The starting design was a 94-residue minibinder directed against the flagellar protein FlgN from Betaproteobacteria.

Target sequence: MPTQQRINDLTTYVAQWKAALAQLTEYRDTLLKINTKGVSLTDEAGNDLLQQRINTNDAAVLEHQRILIGMQSLLDRALSGENV

Starting design: GIRIRLRLRDPTPDEQRAAETLLEGLLPVFRRLRRERTRDPRAVRRALARRIRRVRRRLARMGLGEAAKRVVRIERDIVDLLVNLYPFGFFDDL

This is the structural model for those sequences.
């Protein structure tokens, strides 16, 4: 049986990763919203800085999703009585 | 150092000038907020609100007519974008 402290820690970690993922999603929505207005931000060379941020943010979302799936699995297994 | 430009889709020269004026007016606020390490979103919005009034007056004096109106119509969305970019370090290289 896992300790209550272990369960509490896993619960906290899942909540933190969910919050971080939610922030990344909100940020992505903000970036996409301005594109619908026909607006971009560029450097002097013309590189699309918003698209760069969208691409970076998408990679971070995927990484956070992978971590969250794993962390949720550990929590679920701990709640079922498995030592994790 | 990165110099940031605000671009509109298919702008007239006056529309491009209005957009550049808006961004040029707002960037110094973000440079100051970064130096002061301001993180409170309400403080960020208050500083921008004060600056926006100045930028609107400048746009009105430039006589750009409908070009300025295009920029003013999307001003809130541009401000919201910049405010949301600020905590993620978008302005760190200015």
């Amino acid at each position: 049986m896992p300790t209550q402290q272990r369960i509490n820690d896993l619960t906290t970690y899942v909540a933190q990763w969910k919050a971080a993922l939610a922030q990344l999603t909100e940020y992505r929505d903000t970036l996409l919203k301005i594109n619908t207005k026909g607006v971009s931000l560029t450097d002097e060379a013309g590189n699309d800085l918003l698209q760069q941020r969208i691409n970076t943010n998408d990679a971070a979302v995927l990484e956070h999703q992978r971590i969250l799936i794993g962390m949720q699995s550990l929590l679920d297994r701990a709640l079922s009585g498995e030592n994790v | 150092g990165i110099r940031i430009r605000l671009r509109l889709r298919d702008p007239t020269p006056d529309e491009q000038r209005a957009a550049e004026t808006l961004l040029e007016g707002l960037l110094p606020v973000f440079r100051r907020l970064r130096r002061e390490r301001t993180r409170d979103p309400r403080a960020v919005r208050r500083a921008l609100a004060r600056r926006i009034r100045r930028v609107r007056r400048r746009l009105a004096r430039m006589g750009l007519g409908e070009a300025a109106k295009r920029v003013v119509r999307i001003e809130r969305d541009i401000v919201d974008l910049l405010v949301n970019l600020y905590p993620f370090g978008f302005f760190d290289d200015l």

All structures and binding outcomes described here were computed, not measured. The binder's first strand paired with the target strand running from Ser40 to Asp43, with backbone hydrogen bonds from binder Arg5, Arg7 and Arg9 to target Thr42, Ser40 and Gly38, respectively. The binder's third helix lay against target Tyr27, Thr30, Ile34 and Lys37, and the following loop reached target Leu41, Leu49 and Arg53. Each trial mutated the baseline, the best binder up to that point.

## Trial 1

The predicted effect of p.Ile78Leu and p.Asp80Ser on binding was a reduction. Neither third-helix residue had touched the target consistently, and the variant could not be placed reliably. The contacts did not explain the loss.

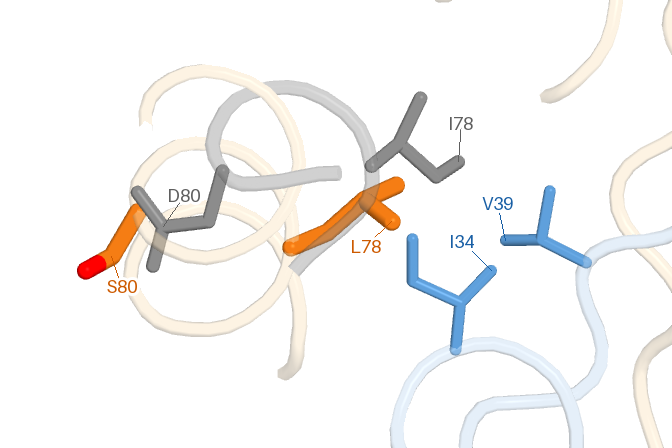
p.Ile78Leu and p.Asp80Ser near target Ile34 and Val39, with old side chains gray, new ones orange and target residues blue. In every panel, a dashed line is a polar contact in that particular model; the text counts only contacts that most of the models share.

## Trial 2

Under p.Arg3Leu, p.Leu82Phe, p.Phe88Leu and p.Gly89Arg, the predicted interface became weaker. Binder Arg3 had rested against target Glu44, Leu82 had grazed target Leu41, Phe88 had met target Tyr27, and the Gly89 backbone had hydrogen-bonded to target Arg53. The variant's position was uncertain. A new arginine near target Arg53 may have been repelled, although no mutation was isolated.

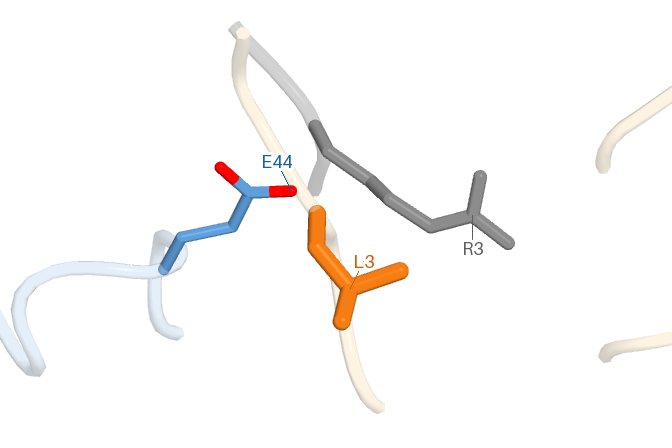
p.Arg3Leu beside target Glu44.

## Trial 3

For the p.Arg3Pro variant, predicted affinity improved. Proline kept this loop position against target Glu44 and added a backbone hydrogen bond to it. Binder Leu81 also reached target Ser40, and binder Leu85 and Phe88 reached target Arg53. Proline restricts backbone rotation, so it may have shaped the entry to the strand for pairing. This variant became the baseline.

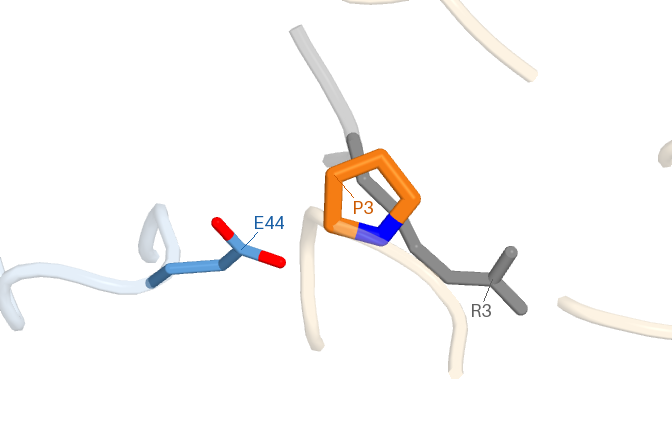
p.Arg3Pro beside target Glu44.

## Trial 4

After p.Ile4Leu and p.Phe90Tyr, the binder showed a predicted gain in affinity. Strand position 4 moved from target Leu49 to target Leu41 and Asp43. Loop residue Tyr90 stayed against target Leu49 and hydrogen-bonded to target Gln52, which phenylalanine, lacking a hydroxyl, had only touched. Either change could have helped, and both were carried forward.

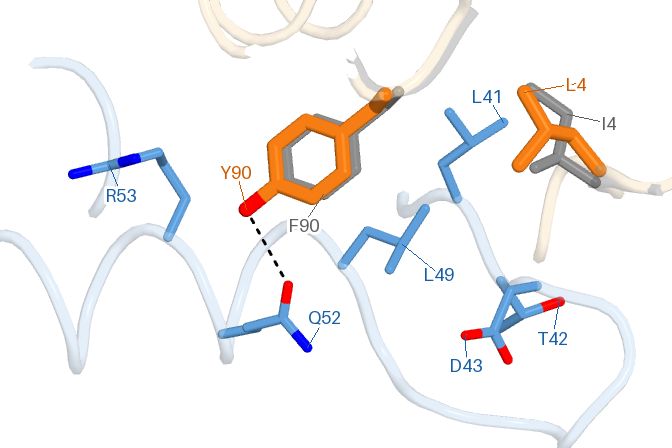
p.Ile4Leu and p.Phe90Tyr with target Leu41, Asp43, Leu49 and Gln52.

## Trial 5

The model estimated that p.Arg5His, p.Leu8Ser, p.Leu81Thr and p.Tyr90Glu greatly diminished binding, leaving no dependable arrangement. Binder Leu81 had nestled among target Ile34, Val39, Ser40 and Leu50, and Tyr90 had covered target Leu49. More polar replacements probably suited these largely nonpolar surfaces poorly. The strand mutations, at Arg5 opposite target Thr42 and at the marginally engaged Leu8, may also have contributed.

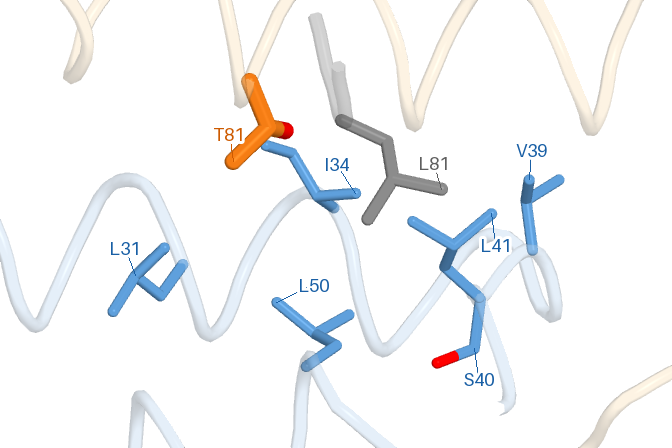
p.Leu81Thr overlaid on the baseline pose, with target Ile34, Val39, Ser40 and Leu50.

## Trial 6

According to the model, p.Pro3Lys, p.Leu23Tyr, p.Asp77Lys and p.Tyr90Gly likely weakened binding severely. The variant, which had no clear placement, lacked both the proline beside target Glu44 and the ring over target Leu49. Tyrosine may have crowded target Leu41 from the binder's first helix, and binder Lys77 may have repelled target Lys37.

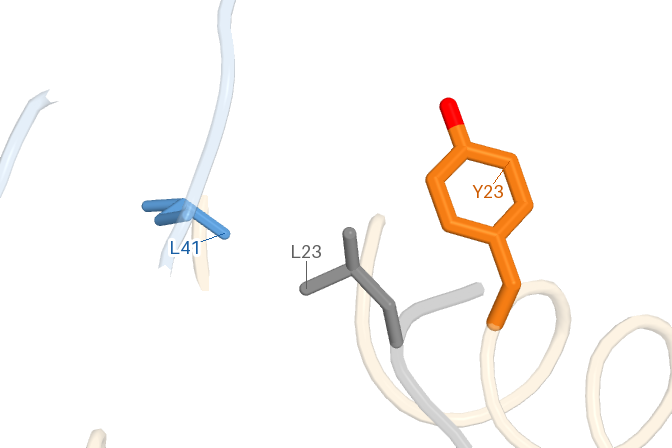
p.Leu23Tyr overlaid on the baseline pose, with target Leu41.

## Trial 7

The predicted effect of p.Leu81Asn and p.Leu85Glu was a large reduction in binding. These leucines, a helical turn apart, had together covered target Ile34, Val39, Ser40, Leu41, Leu50 and Arg53. No convincing complex emerged. Burying polar groups there was probably too costly, even with target Arg53 available to pair with glutamate.

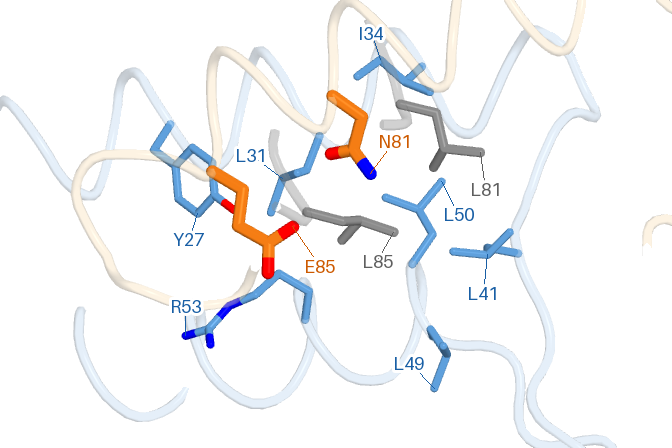
p.Leu81Asn and p.Leu85Glu overlaid on the baseline pose, with target Ile34, Leu41, Leu50 and Arg53.

## Trial 8

Under p.Arg7Leu and p.Leu23Asp, the modelled interface became much weaker and its geometry uncertain. Binder Arg7 had lain across target Ser40 and Thr42 and formed a salt bridge with target Asp48, which leucine could not make. Aspartate replaced the leucine against target Leu41, plausibly disturbing both that contact and the binder's fold.

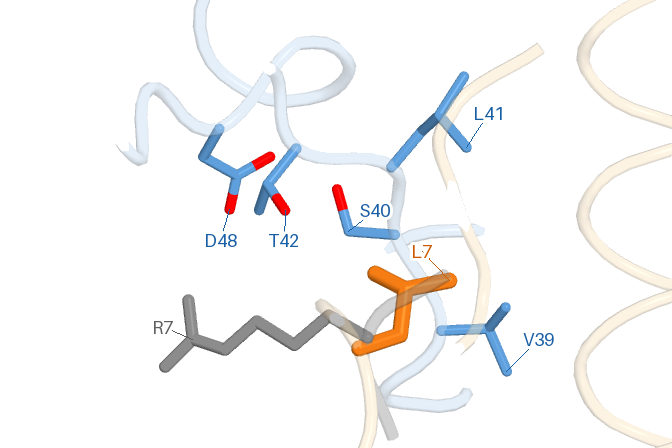
p.Arg7Leu overlaid on the baseline pose, with target Ser40, Thr42 and Asp48.

## Trial 9

With p.Arg7Gln, p.Leu82Ile, p.Leu85Tyr and p.Phe91Tyr, predicted affinity declined sharply, and the variant could not be positioned with confidence. Glutamine removed the charge facing target Asp48. Binder Leu82, Leu85 and Phe91 had all touched target Leu41, where added bulk and hydroxyl groups may have fitted badly.

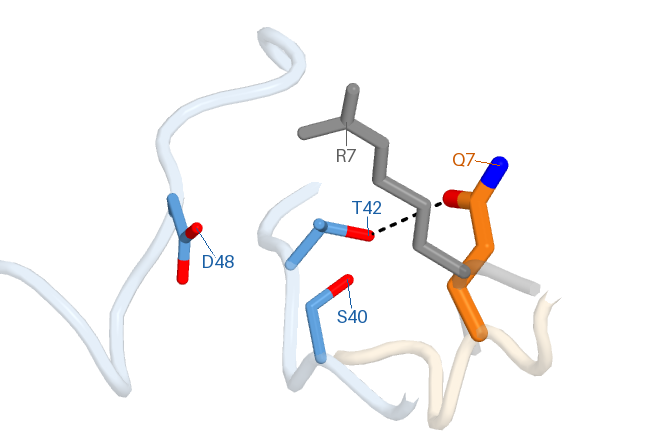
p.Arg7Gln with target Ser40, Thr42 and Asp48.

## Trial 10

After p.Arg5Val, p.Arg7Gln, p.Leu81Ile and p.Leu85Phe, the binder showed a large predicted loss in affinity, with no reliable binding mode. Both arginines facing target Ser40 and Thr42 were gone. The helix replacements near target Ile34 and Leu41 remained hydrophobic, so shape may have mattered there, but the strand changes could equally have been responsible.

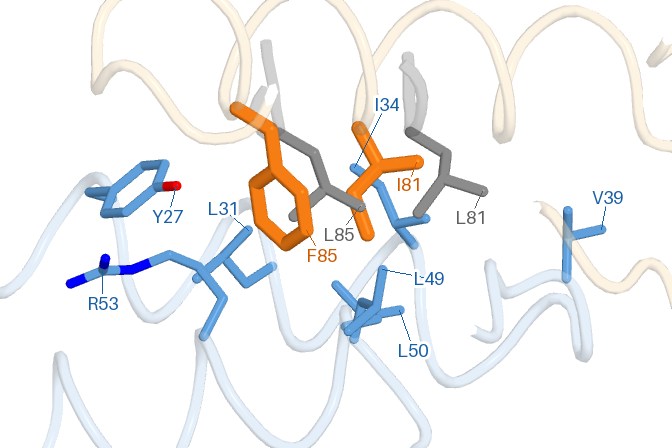
p.Leu81Ile and p.Leu85Phe overlaid on the baseline pose, with target Ile34, Leu49, Leu50 and Arg53.

## Trial 11

The model estimated that p.Leu82Ile left binding about the same. Position 82 lost its contact with target Leu41, as did binder Leu4 and Leu85, while binder Leu81 gained one. The surrounding side chains apparently compensated, suggesting that this mutation alone did not account for trial 9. It was not retained.

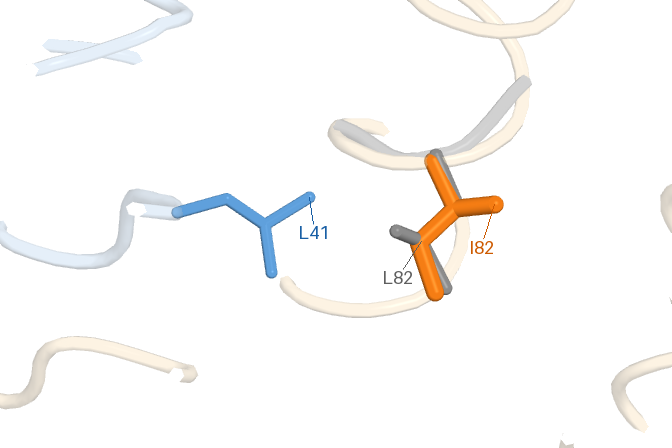
p.Leu82Ile beside target Leu41.

## Trial 12

In the model, p.Leu4Val, p.Arg7His, p.Asp80Ile and p.Phe88Trp likely diminished binding greatly. Binder Val4 left target Leu41 and only brushed its neighbors. His7 kept the backbone bond to target Ser40 and hydrogen-bonded to target Thr42, but lost the salt bridge to target Asp48. Ile80 touched target Ile34, as aspartate had, whereas Trp88 gave up target Tyr27 and Arg53. Binder Phe91 also left target Leu41. These losses apparently outweighed gains elsewhere, including a salt bridge from binder Asp77 to target Lys37.

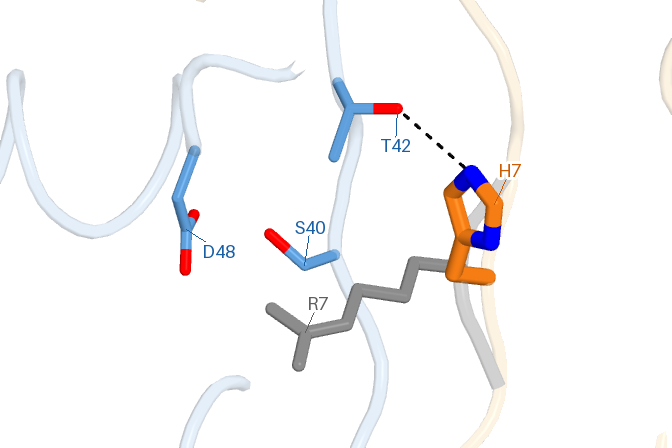
p.Arg7His with target Ser40, Thr42 and Asp48.

## Trial 13

The predicted effect of p.Leu6Val and p.Leu85Thr was a steep reduction in binding, and the complex was poorly defined. Both leucines had touched target Leu41, one from the strand and one from the helix. The shorter, beta-branched replacements may have failed to reach it.

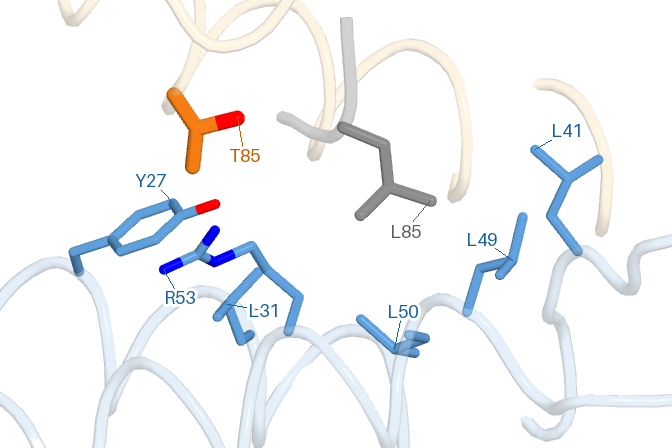
p.Leu85Thr overlaid on the baseline pose, with target Leu41, Leu49 and Arg53.

## Trial 14

Under p.Arg5Asn and p.Leu6Phe, the predicted interface became far weaker, with no trustworthy placement. Binder Arg5 had paired with target Thr42 through its backbone, and Leu6 had leaned on target Leu41. Asparagine, which favors strands less, may have loosened the pairing, or phenylalanine may have been too bulky.

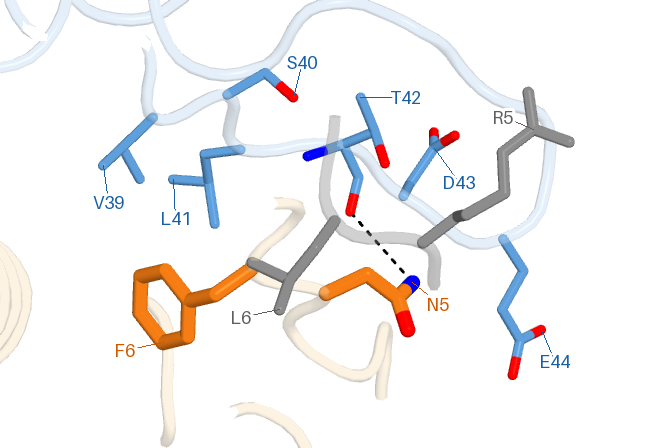
p.Arg5Asn and p.Leu6Phe with target Ser40, Leu41 and Thr42.

## Trial 15

For the variant with p.Asp80Trp and p.Phe91Trp, predicted affinity held roughly steady. Binder Trp80 spread over target Tyr27, Thr30, Leu31 and Ile34, where aspartate had touched only Ile34. However, Trp91 lost target Leu41, and binder Asn84 lost target Tyr27. Gains and losses may have cancelled, and neither mutation was kept.

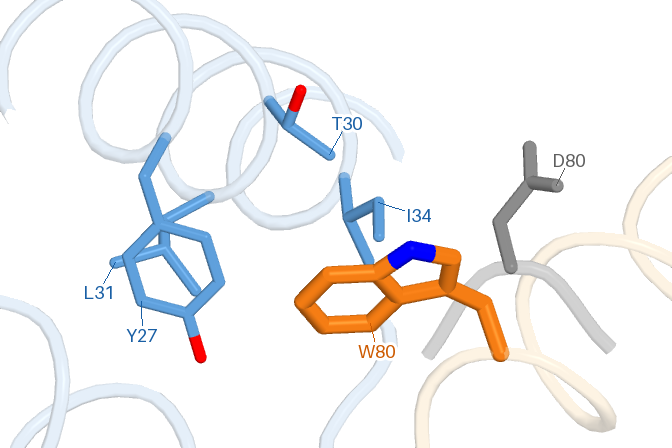
p.Asp80Trp with target Tyr27, Thr30, Leu31 and Ile34.

## Trial 16

After p.Leu6Glu, p.Arg9Lys, p.Ile78Asp and p.Leu82Phe, the binder showed a marked loss in predicted affinity and had no settled position. Acids replaced binder Leu6, against target Leu41, and Ile78, at the edge of target Val39, probably mismatching those nonpolar sites. Phe82 added bulk near target Leu41, while Lys9 could in principle have kept the backbone bond to target Gly38.

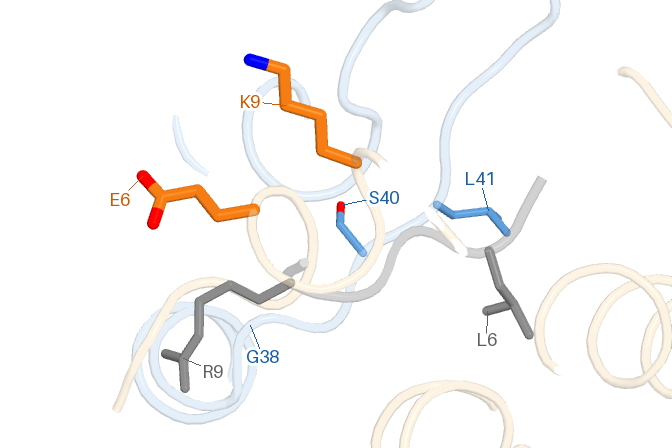
p.Arg9Lys and p.Leu6Glu overlaid on the baseline pose, with target Gly38, Ser40 and Leu41.

## Trial 17

The model estimated that p.Leu4Tyr, p.Arg17Glu, p.Pro87Leu and p.Asp93Asn boosted binding. Binder Tyr4 kept target Leu41 and Asp43 and extended to target Leu49. The other mutated positions had no lasting target contact before or after. Binder Asp77 gained salt bridges with target Lys33 and Lys37, while binder Arg7 lost its bridge to target Asp48. The larger ring was a plausible cause, but indirect effects, such as removing proline from the third helix, could not be excluded. All four mutations were kept.

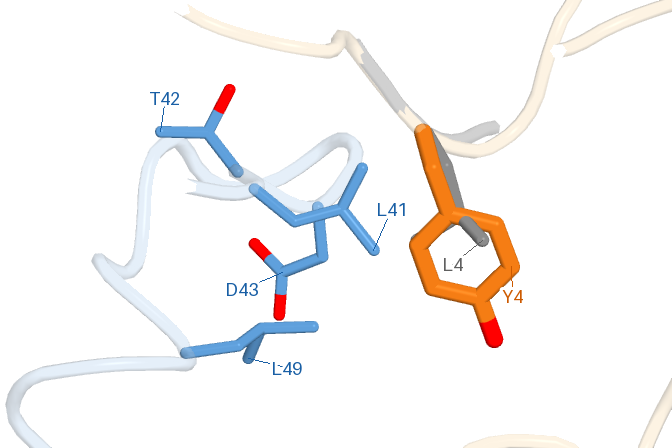
p.Leu4Tyr with target Leu41, Thr42, Asp43 and Leu49.

## Final design and target preferences

The trial 17 variant was the best overall, with a confidently modelled interface and much better predicted binding than the starting design. It carried p.Arg3Pro, p.Ile4Tyr, p.Arg17Glu, p.Pro87Leu, p.Phe90Tyr and p.Asp93Asn.

Final design: GIPYRLRLRDPTPDEQEAAETLLEGLLPVFRRLRRERTRDPRAVRRALARRIRRVRRRLARMGLGEAAKRVVRIERDIVDLLVNLYLFGYFDNL

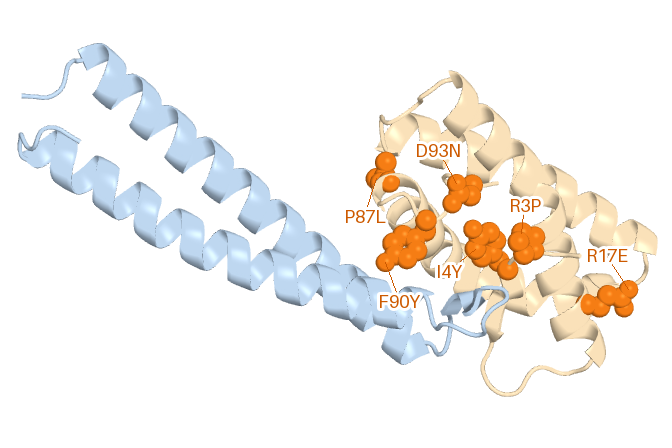
The final complex, with the target pale blue, the binder pale orange and side chains that differ from the start as orange spheres.

The predictions favored a binder strand paired with target Ser40, Thr42 and Glu44, with proline at position 3, the only gain traced to a single mutation. Arginine remained at binder positions 5 and 7, although the salt bridge to target Asp48 appeared dispensable. Around target Leu41, Leu49 and Ile34, the favored binder had leucines at 6, 23, 81 and 85 and aromatic rings at 4, 90 and 91. Binder Phe88 covered target Tyr27 and Arg53, and Asp77 and Asp80 complemented the lysine patch at target Lys33 and Lys37.

The predictions disfavored variants that put polar or shorter side chains at those leucines, removed the ring at binder position 90, or placed positive charge near the target's lysines or Arg53. Tryptophan at binder position 88 or 91 lost contacts that phenylalanine had made. Because these changes were tested in combination, the evidence against each one was suggestive only.